The target is a type II toxin-antitoxin system RelE/ParE family toxin from Endomicrobium trichonymphae: MRIFKTKRFGKLARKASITDTALKEAAGQVENFTDLGGDVYKLRFARDGEGKSGGYRFILFFRQGDKLILKYLFSKSNRANIKDDELKEFKDDAKTMLSLTNEQIEVQKKLCYLKELL

The starting design is a 73-residue minibinder: MTEDEIRLEALKFRRGYLIMLMKKLIKKFDGSGGIFFFSTKEQKEAWKMYLRLADELVEVEKEIEEIERRLKA

Backbone model:
């Protein structure tokens, strides 16, 4: 399974001091994903020693046996949840991004809109 | 210049032009650097064109690589 992060997600993760290693590990724990419908998932993430108040939420697009795209993250302290209209936009985005061919994915990487976690 | 060298120059120019157009198109549906919005007709049309240009870019890159391989042989 190929795992990617968007440019936006990468900026947010760096600000939160979340490493690519931690991201790859979390993305491998599919049993912890909350299904929001339309191939959109939410994942709770907490760094060691942060406790409940230091928790983050990832929004990701996932299709089993294919690819996973880390799209957005937020701190629970900054916002409680995403809105219904935002979720609708994420579902449209997921349909589009998960339908990219491998060659189109390589174009997205060349343009720096996606980065693959190796 | 040989035919291959002339063709290669034209393809490299085409490649740069496609990348420029794609960067302009993505701004129409990229709301915050990673959340794409497709709610308007303009955004949907920009996305369709973006994919057409991406497919052409793949073909241009393949032809560049083929010509460069021939020139090094």
């Amino acid at each position: 399974m190929r795992i990617f992060k968007t440019k936006r997600f990468g900026k947010l993760a760096r600000k939160a001091s979340i490493t690519d290693t931690a991201l790859k590990e979390a993305a491998g724990q599919v049993e912890n994903f909350t299904d929001l419908g339309g191939d959109v998932y939410k994942l709770r993430f907490a760094r060691d020693g942060e406790g409940k108040s230091g928790g983050y939420r990832f929004i990701l697009f996932f299709r089993q046996g294919d690819k996973l795209i880390l799209k957005y993250l937020f701190s629970k302290s900054n916002r409680a949840n995403i809105k219904d209209d935002e979720l609708k936009e994420f579902k449209d985005d997921a349909k589009t991004m998960l339908s990219l061919t491998n060659e189109q994915i390589e174009v997205q990487k060349k343009l720096c809109y996606l980065k693959e976690l190796l | 210049m040989t035919e291959d060298e002339i063709r290669l120059e034209a393809l490299k120019f085409r490649r740069g032009y496609l990348i420029m157009l794609m960067k302009k198109l993505i701004k129409k549906f990229d709301g915050s650097g990673g959340i794409f919005f497709f709610s308007t007709k303009e955004q949907k049309e920009a996305w369709k064109m973006y994919l057409r240009l991406a497919d052409e870019l793949v073909e241009v890159e393949k032809e560049i690589e083929e010509i460069e391989r021939r020139l090094k042989a």

The site on the target is mostly helical. It mixes nonpolar and aromatic side chains, including Phe90, Met97, Val107, Leu111 and Tyr113, with polar and charged ones such as Arg8, Glu89, Glu103 and Gln104. All structures and binding outcomes here are computed predictions, not measurements.

Each round makes one swap in the parent, the best design so far. The starting design cannot be placed on the target with confidence, so its contacts are unknown.

Q: Does Phe37→Asn, in the binder's loop, weaken or strengthen binding?

A: It probably weakens predicted binding, and the parent stays. Trading an aromatic ring for a small amide leaves the binder's placement uncertain, so there are no contacts to explain the result.

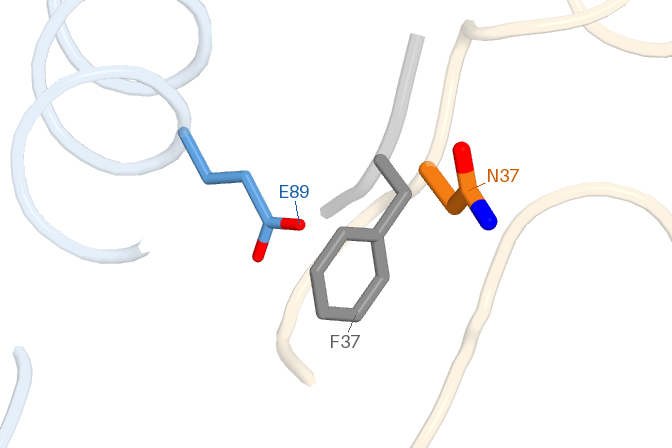
Phe37→Asn near target Glu89, with the old side chain in gray, the new one in orange and the target's residues in blue. Here and below, any dashes link polar atoms that lie close in one sampled model; the discussion ignores those that don't recur across predictions.

Q: How would Val58→Tyr, in the binder's second helix, change its engagement with the target?

A: Predicted engagement is about the same, and the swap is not kept. The tyrosine rests against target Glu103 and Val107, but these contacts bring no clear advantage.

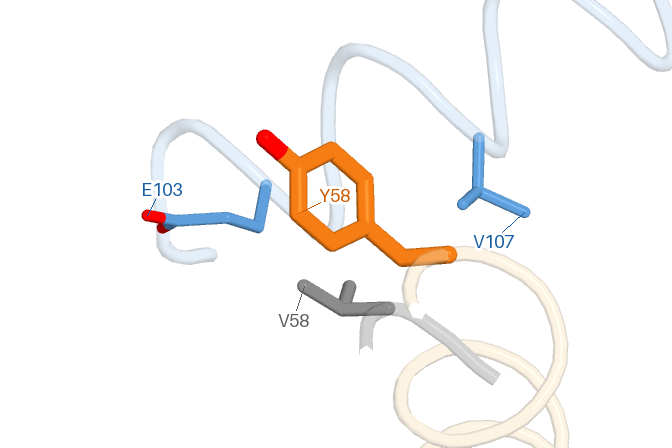
Val58→Tyr with target Glu103 and Val107.

Q: How does Phe38→Ala, in the binder's loop, change binding?

A: It erodes predicted binding. Cutting the side chain back to a methyl group yields no dependable model of the complex, so the cause remains open.

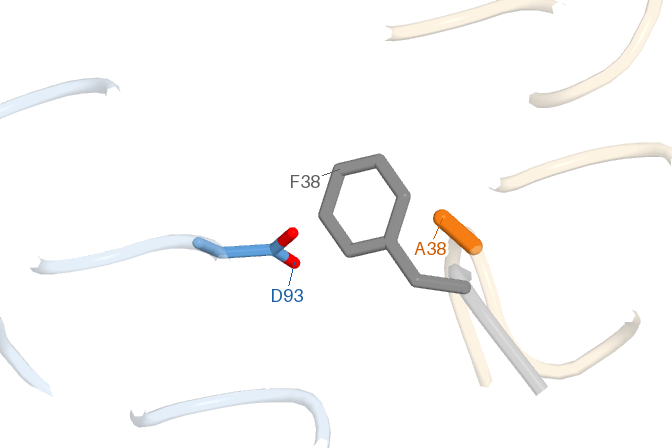
Phe38→Ala near target Asp93, with the parent overlaid on the variant's pose.

Q: How would you characterise the effect of Val58→Asp, in the binder's second helix?

A: Unfavourable: modelled binding suffers. No reliable placement emerges. Aspartate is charged and a poor helix former, and either property might contribute.

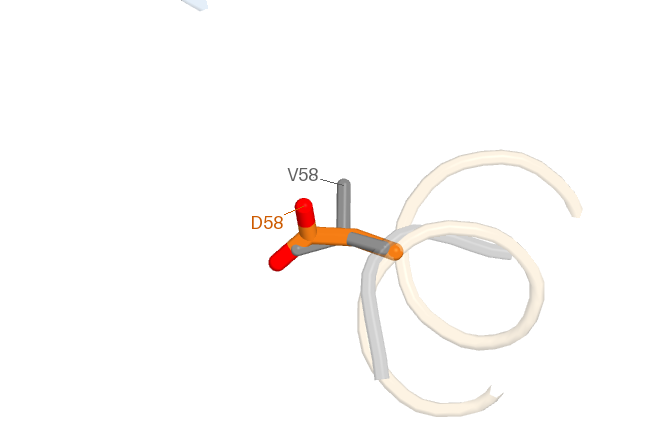
Val58→Asp, with the parent overlaid on the variant's pose and no target residue near enough to draw.

Q: Could you help me understand how Phe38→Met, in the binder's loop, affects recognition of the target?

A: Recognition is predicted to suffer. The complex is still uncertain, but since neither methionine nor alanine stands in for phenylalanine, a nonpolar side chain alone seems insufficient here.

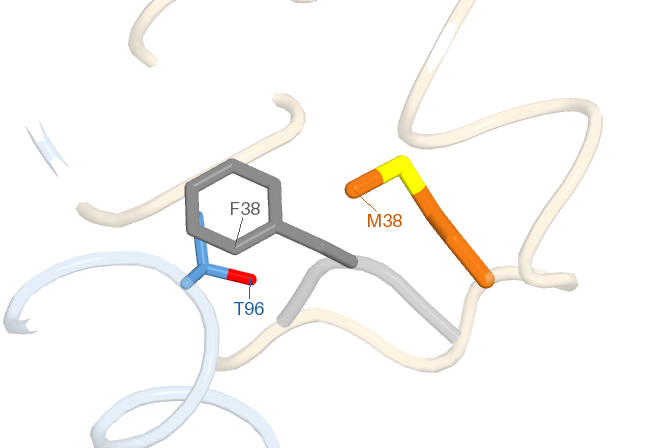
Phe38→Met near target Thr96, with the parent overlaid on the variant's pose.

Q: Does Ile26→Met, in the binder's first helix, improve affinity?

A: No, predicted affinity is steady, and isoleucine stays. The methionine lies against target Tyr113, a reasonable partner for a flexible nonpolar chain, though without evident benefit.

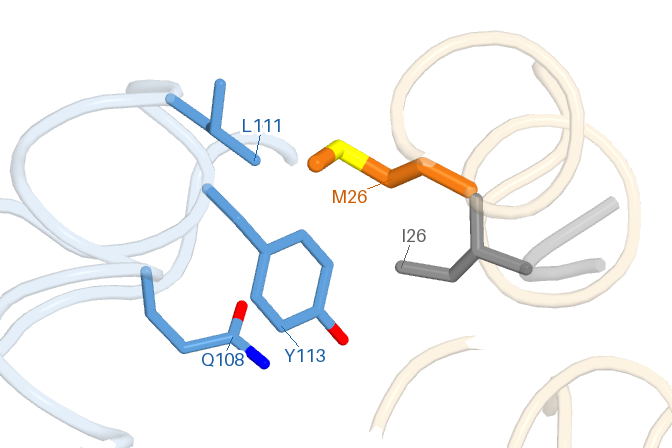
Ile26→Met with target Gln108, Leu111 and Tyr113.

Q: Does Ile35→Gly, in the binder's loop, weaken or strengthen binding?

A: It greatly strengthens predicted binding, and this variant becomes the parent. The binder now takes a defined position, yet Gly35 has no consistent contact with the target, so the gain looks indirect. Glycine may let the loop bend in a way isoleucine resists, or it may simply remove obstructing bulk.

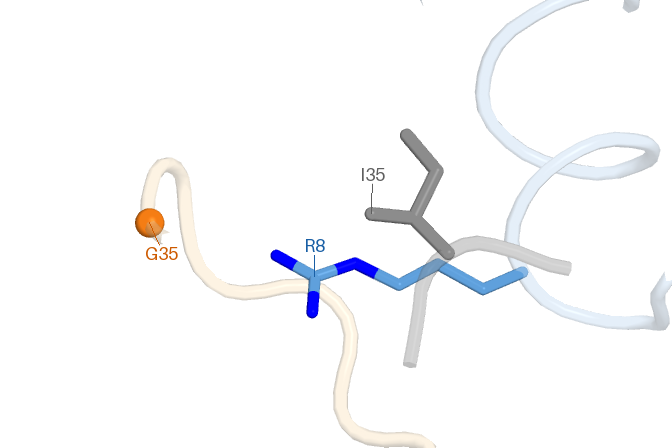
Ile35→Gly near target Arg8, with the earlier binder overlaid on the variant's pose.

Q: The binder's loop residue Phe36 sits against target Phe90. How would Phe36→Asp change engagement?

A: Modelled engagement is essentially unchanged, so Phe36 remains. The aspartate only grazes target Arg8, while the backbone of binder Gly31 gains a hydrogen bond to that arginine. The new bond may offset the lost aromatic packing.

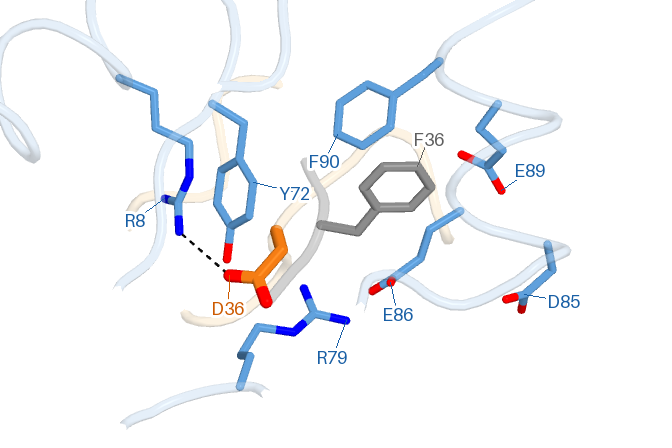
Phe36→Asp with target residues including Arg8, Tyr72, Arg79 and Phe90.

Q: Binder Phe38 has no persistent contact with the target in this parent. Briefly, what does Phe38→Pro do to binding?

A: It sharply erodes predicted binding. The proline just brushes target Glu89, which explains little. Alanine and methionine also fare worse, so the phenyl ring may support the loop's own shape, with proline's rigid backbone adding a further penalty.

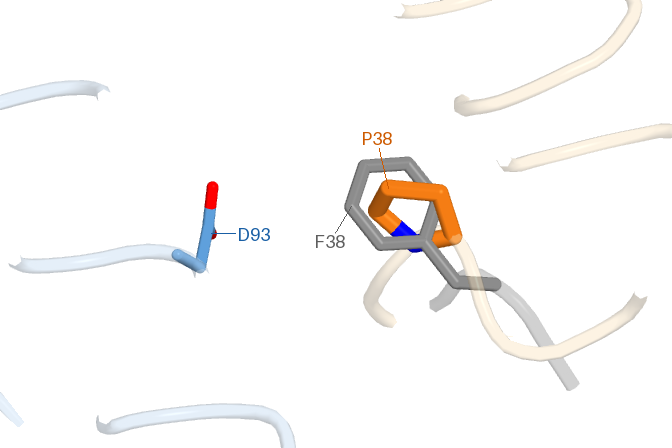
Phe38→Pro near target Asp93.

Q: Binder Val58 nestles against target Glu103, Gln104 and Val107. What is the effect of Val58→Tyr now that Gly35 is in place?

A: Strongly unfavourable: predicted binding falls far below the parent's, and the binder loses its defined position. The same swap is neutral in the starting design, which has no settled fit to lose. Once the helix sits close to the target, a large ring plausibly crowds it.

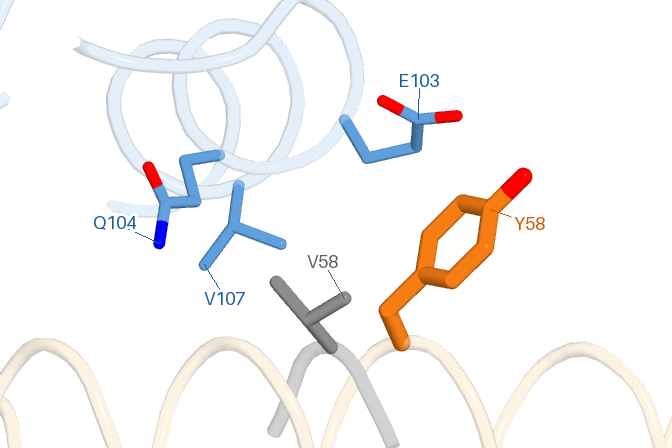
Val58→Tyr with target Glu103, Gln104 and Val107.

Q: Leu51, in the binder's second helix, makes only glancing contact with target Thr96. How does Leu51→Pro affect recognition?

A: Predicted recognition suffers badly, and no trustworthy placement remains. Proline lacks the backbone NH needed for helical hydrogen bonding, so a distorted helix is a likelier cause than the loss of one light contact.

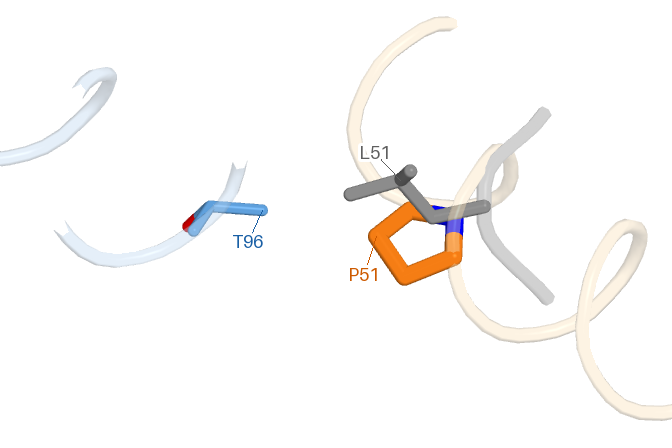
Leu51→Pro near target Thr96, with the variant overlaid on the parent's pose.

Q: Phe29, in the binder's first helix, leans on target Tyr113. Can you tell me whether Phe29→His improves affinity?

A: No, expected affinity drops steeply, and the binder's position becomes uncertain. Histidine is aromatic but smaller and more polar, which may make it a poor substitute in this hydrophobic contact.

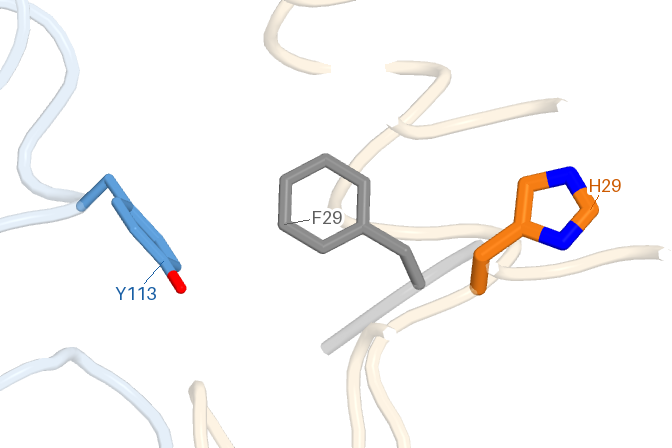
Phe29→His near target Tyr113, with the variant overlaid on the parent's pose.

Q: Lys62, in the binder's second helix, forms a salt bridge with target Glu103. Does Lys62→Ile weaken or strengthen binding?

A: Neither; predicted binding is steady, and the parent keeps its lysine. Isoleucine loses the bridge and finds no lasting contact in its place. The ion pair seems to contribute little, as is common when water competes for both charges.

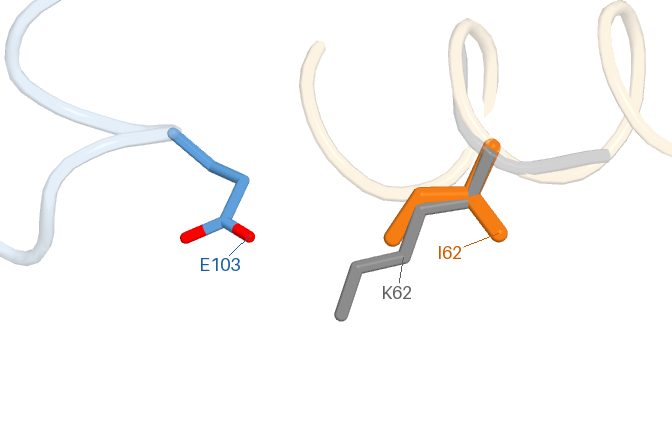
Lys62→Ile with target Glu103.

Q: How would Phe29→Tyr, at the binder ring that meets target Tyr113, change engagement?

A: It greatly weakens modelled engagement, leaving no reliable arrangement of the complex. Tyrosine adds only a hydroxyl, which may lack room or a hydrogen-bonding partner. Together with histidine, it suggests that this position needs a fully nonpolar ring.

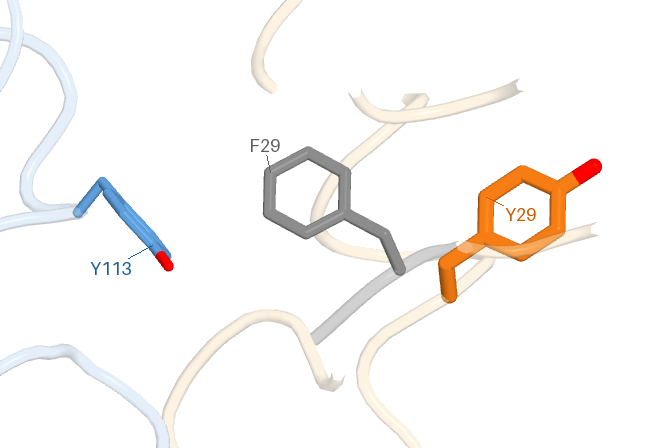
Phe29→Tyr near target Tyr113, with the variant overlaid on the parent's pose.

Q: Binder Val58 contacts target Glu103, Gln104 and Val107. In short, how does Val58→Ile change binding?

A: It gives predicted binding a large boost, and the variant becomes the parent. Isoleucine meets the same target residues, and binder Ile26 gains contact with target Tyr113. One extra carbon probably fills the space more snugly, without tyrosine's bulk or aspartate's charge, and may adjust how the whole binder sits.

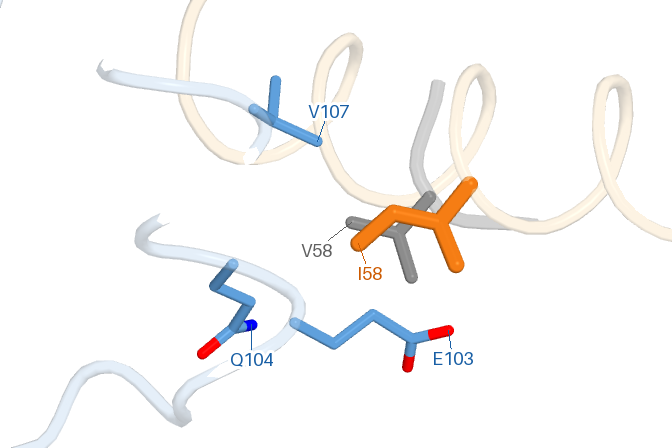
Val58→Ile with target Glu103, Gln104 and Val107.

Q: Binder Ile26 now lies against target Leu111 and Tyr113. Does Ile26→Tyr improve affinity?

A: No, predicted affinity drops sharply. The tyrosine keeps Tyr113 but loses Leu111. Binder Phe29 also parts from Tyr113, and binder Asp30 loses both its packing against target Arg8 and its hydrogen bond to that residue's backbone. Binder Phe36 gains contact with target Phe90, evidently too little to compensate. The rigid ring seems to displace its neighbours, something the slimmer methionine, neutral in the starting design, may avoid.

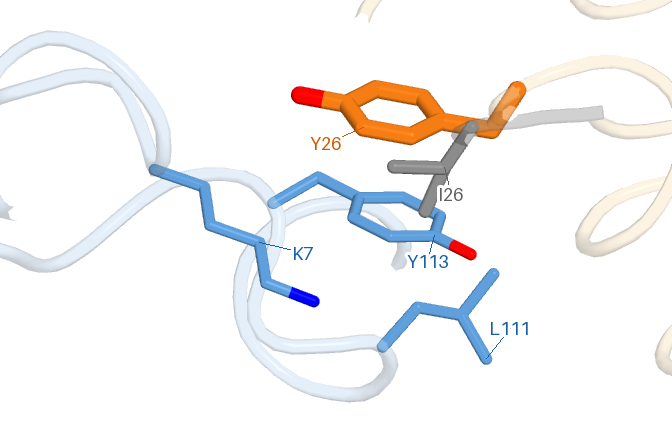
Ile26→Tyr with target Lys7, Leu111 and Tyr113.

The best design overall carries Ile35→Gly and Val58→Ile, and is predicted to bind far better than the start: MTEDEIRLEALKFRRGYLIMLMKKLIKKFDGSGGGFFFSTKEQKEAWKMYLRLADELIEVEKEIEEIERRLKA

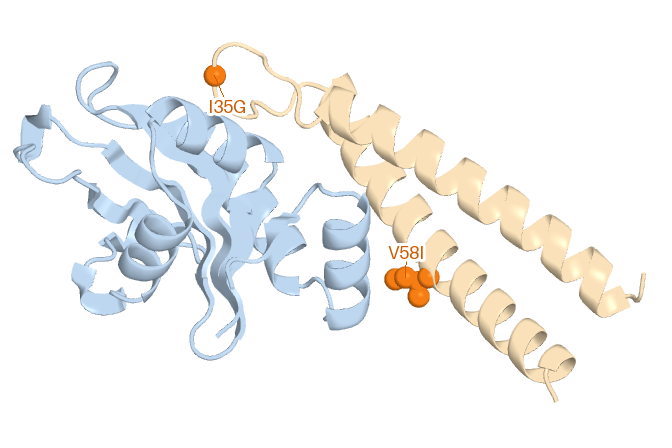
The final complex, with the target in pale blue, the binder in pale orange and the changes Ile35→Gly and Val58→Ile marked by orange spheres.

Against this target, the predictions favour closely fitted nonpolar side chains on both binder helices. On the first, Met22, Lys23 and Ile26 cover target Leu111, while Ile26 and Phe29 meet target Tyr113. On the second, Trp47 lies against target Thr96, Met97 and Tyr113, and Ile58 fits against target Glu103, Gln104 and Val107. Between the helices, binder Phe36 rests on target Tyr72 and Arg79, although an earlier parent tolerates aspartate there.

Polar contacts complete the modelled interface. Binder Asp30 and the Gly33 backbone hydrogen-bond to target Arg8, and binder Ser39 and Lys44 engage target Glu89. Binder Tyr50 and Asp55 hydrogen-bond to target Gln108 and Gln104, respectively, while binder Glu61 and Lys62 form salt bridges with target Lys110 and Glu103. Of these residues only Lys62 is tested, and it appears dispensable.

Above all, the predictions favour a binder with glycine at 35, a medium-sized branched hydrophobe such as isoleucine at 58, and phenylalanine at 29. They also favour keeping Phe38 and probably Phe37, though neither is among the final contacts. They argue against tyrosine at 26 or 58, aspartate at 58, polar rings at 29, and proline at 38 or 51.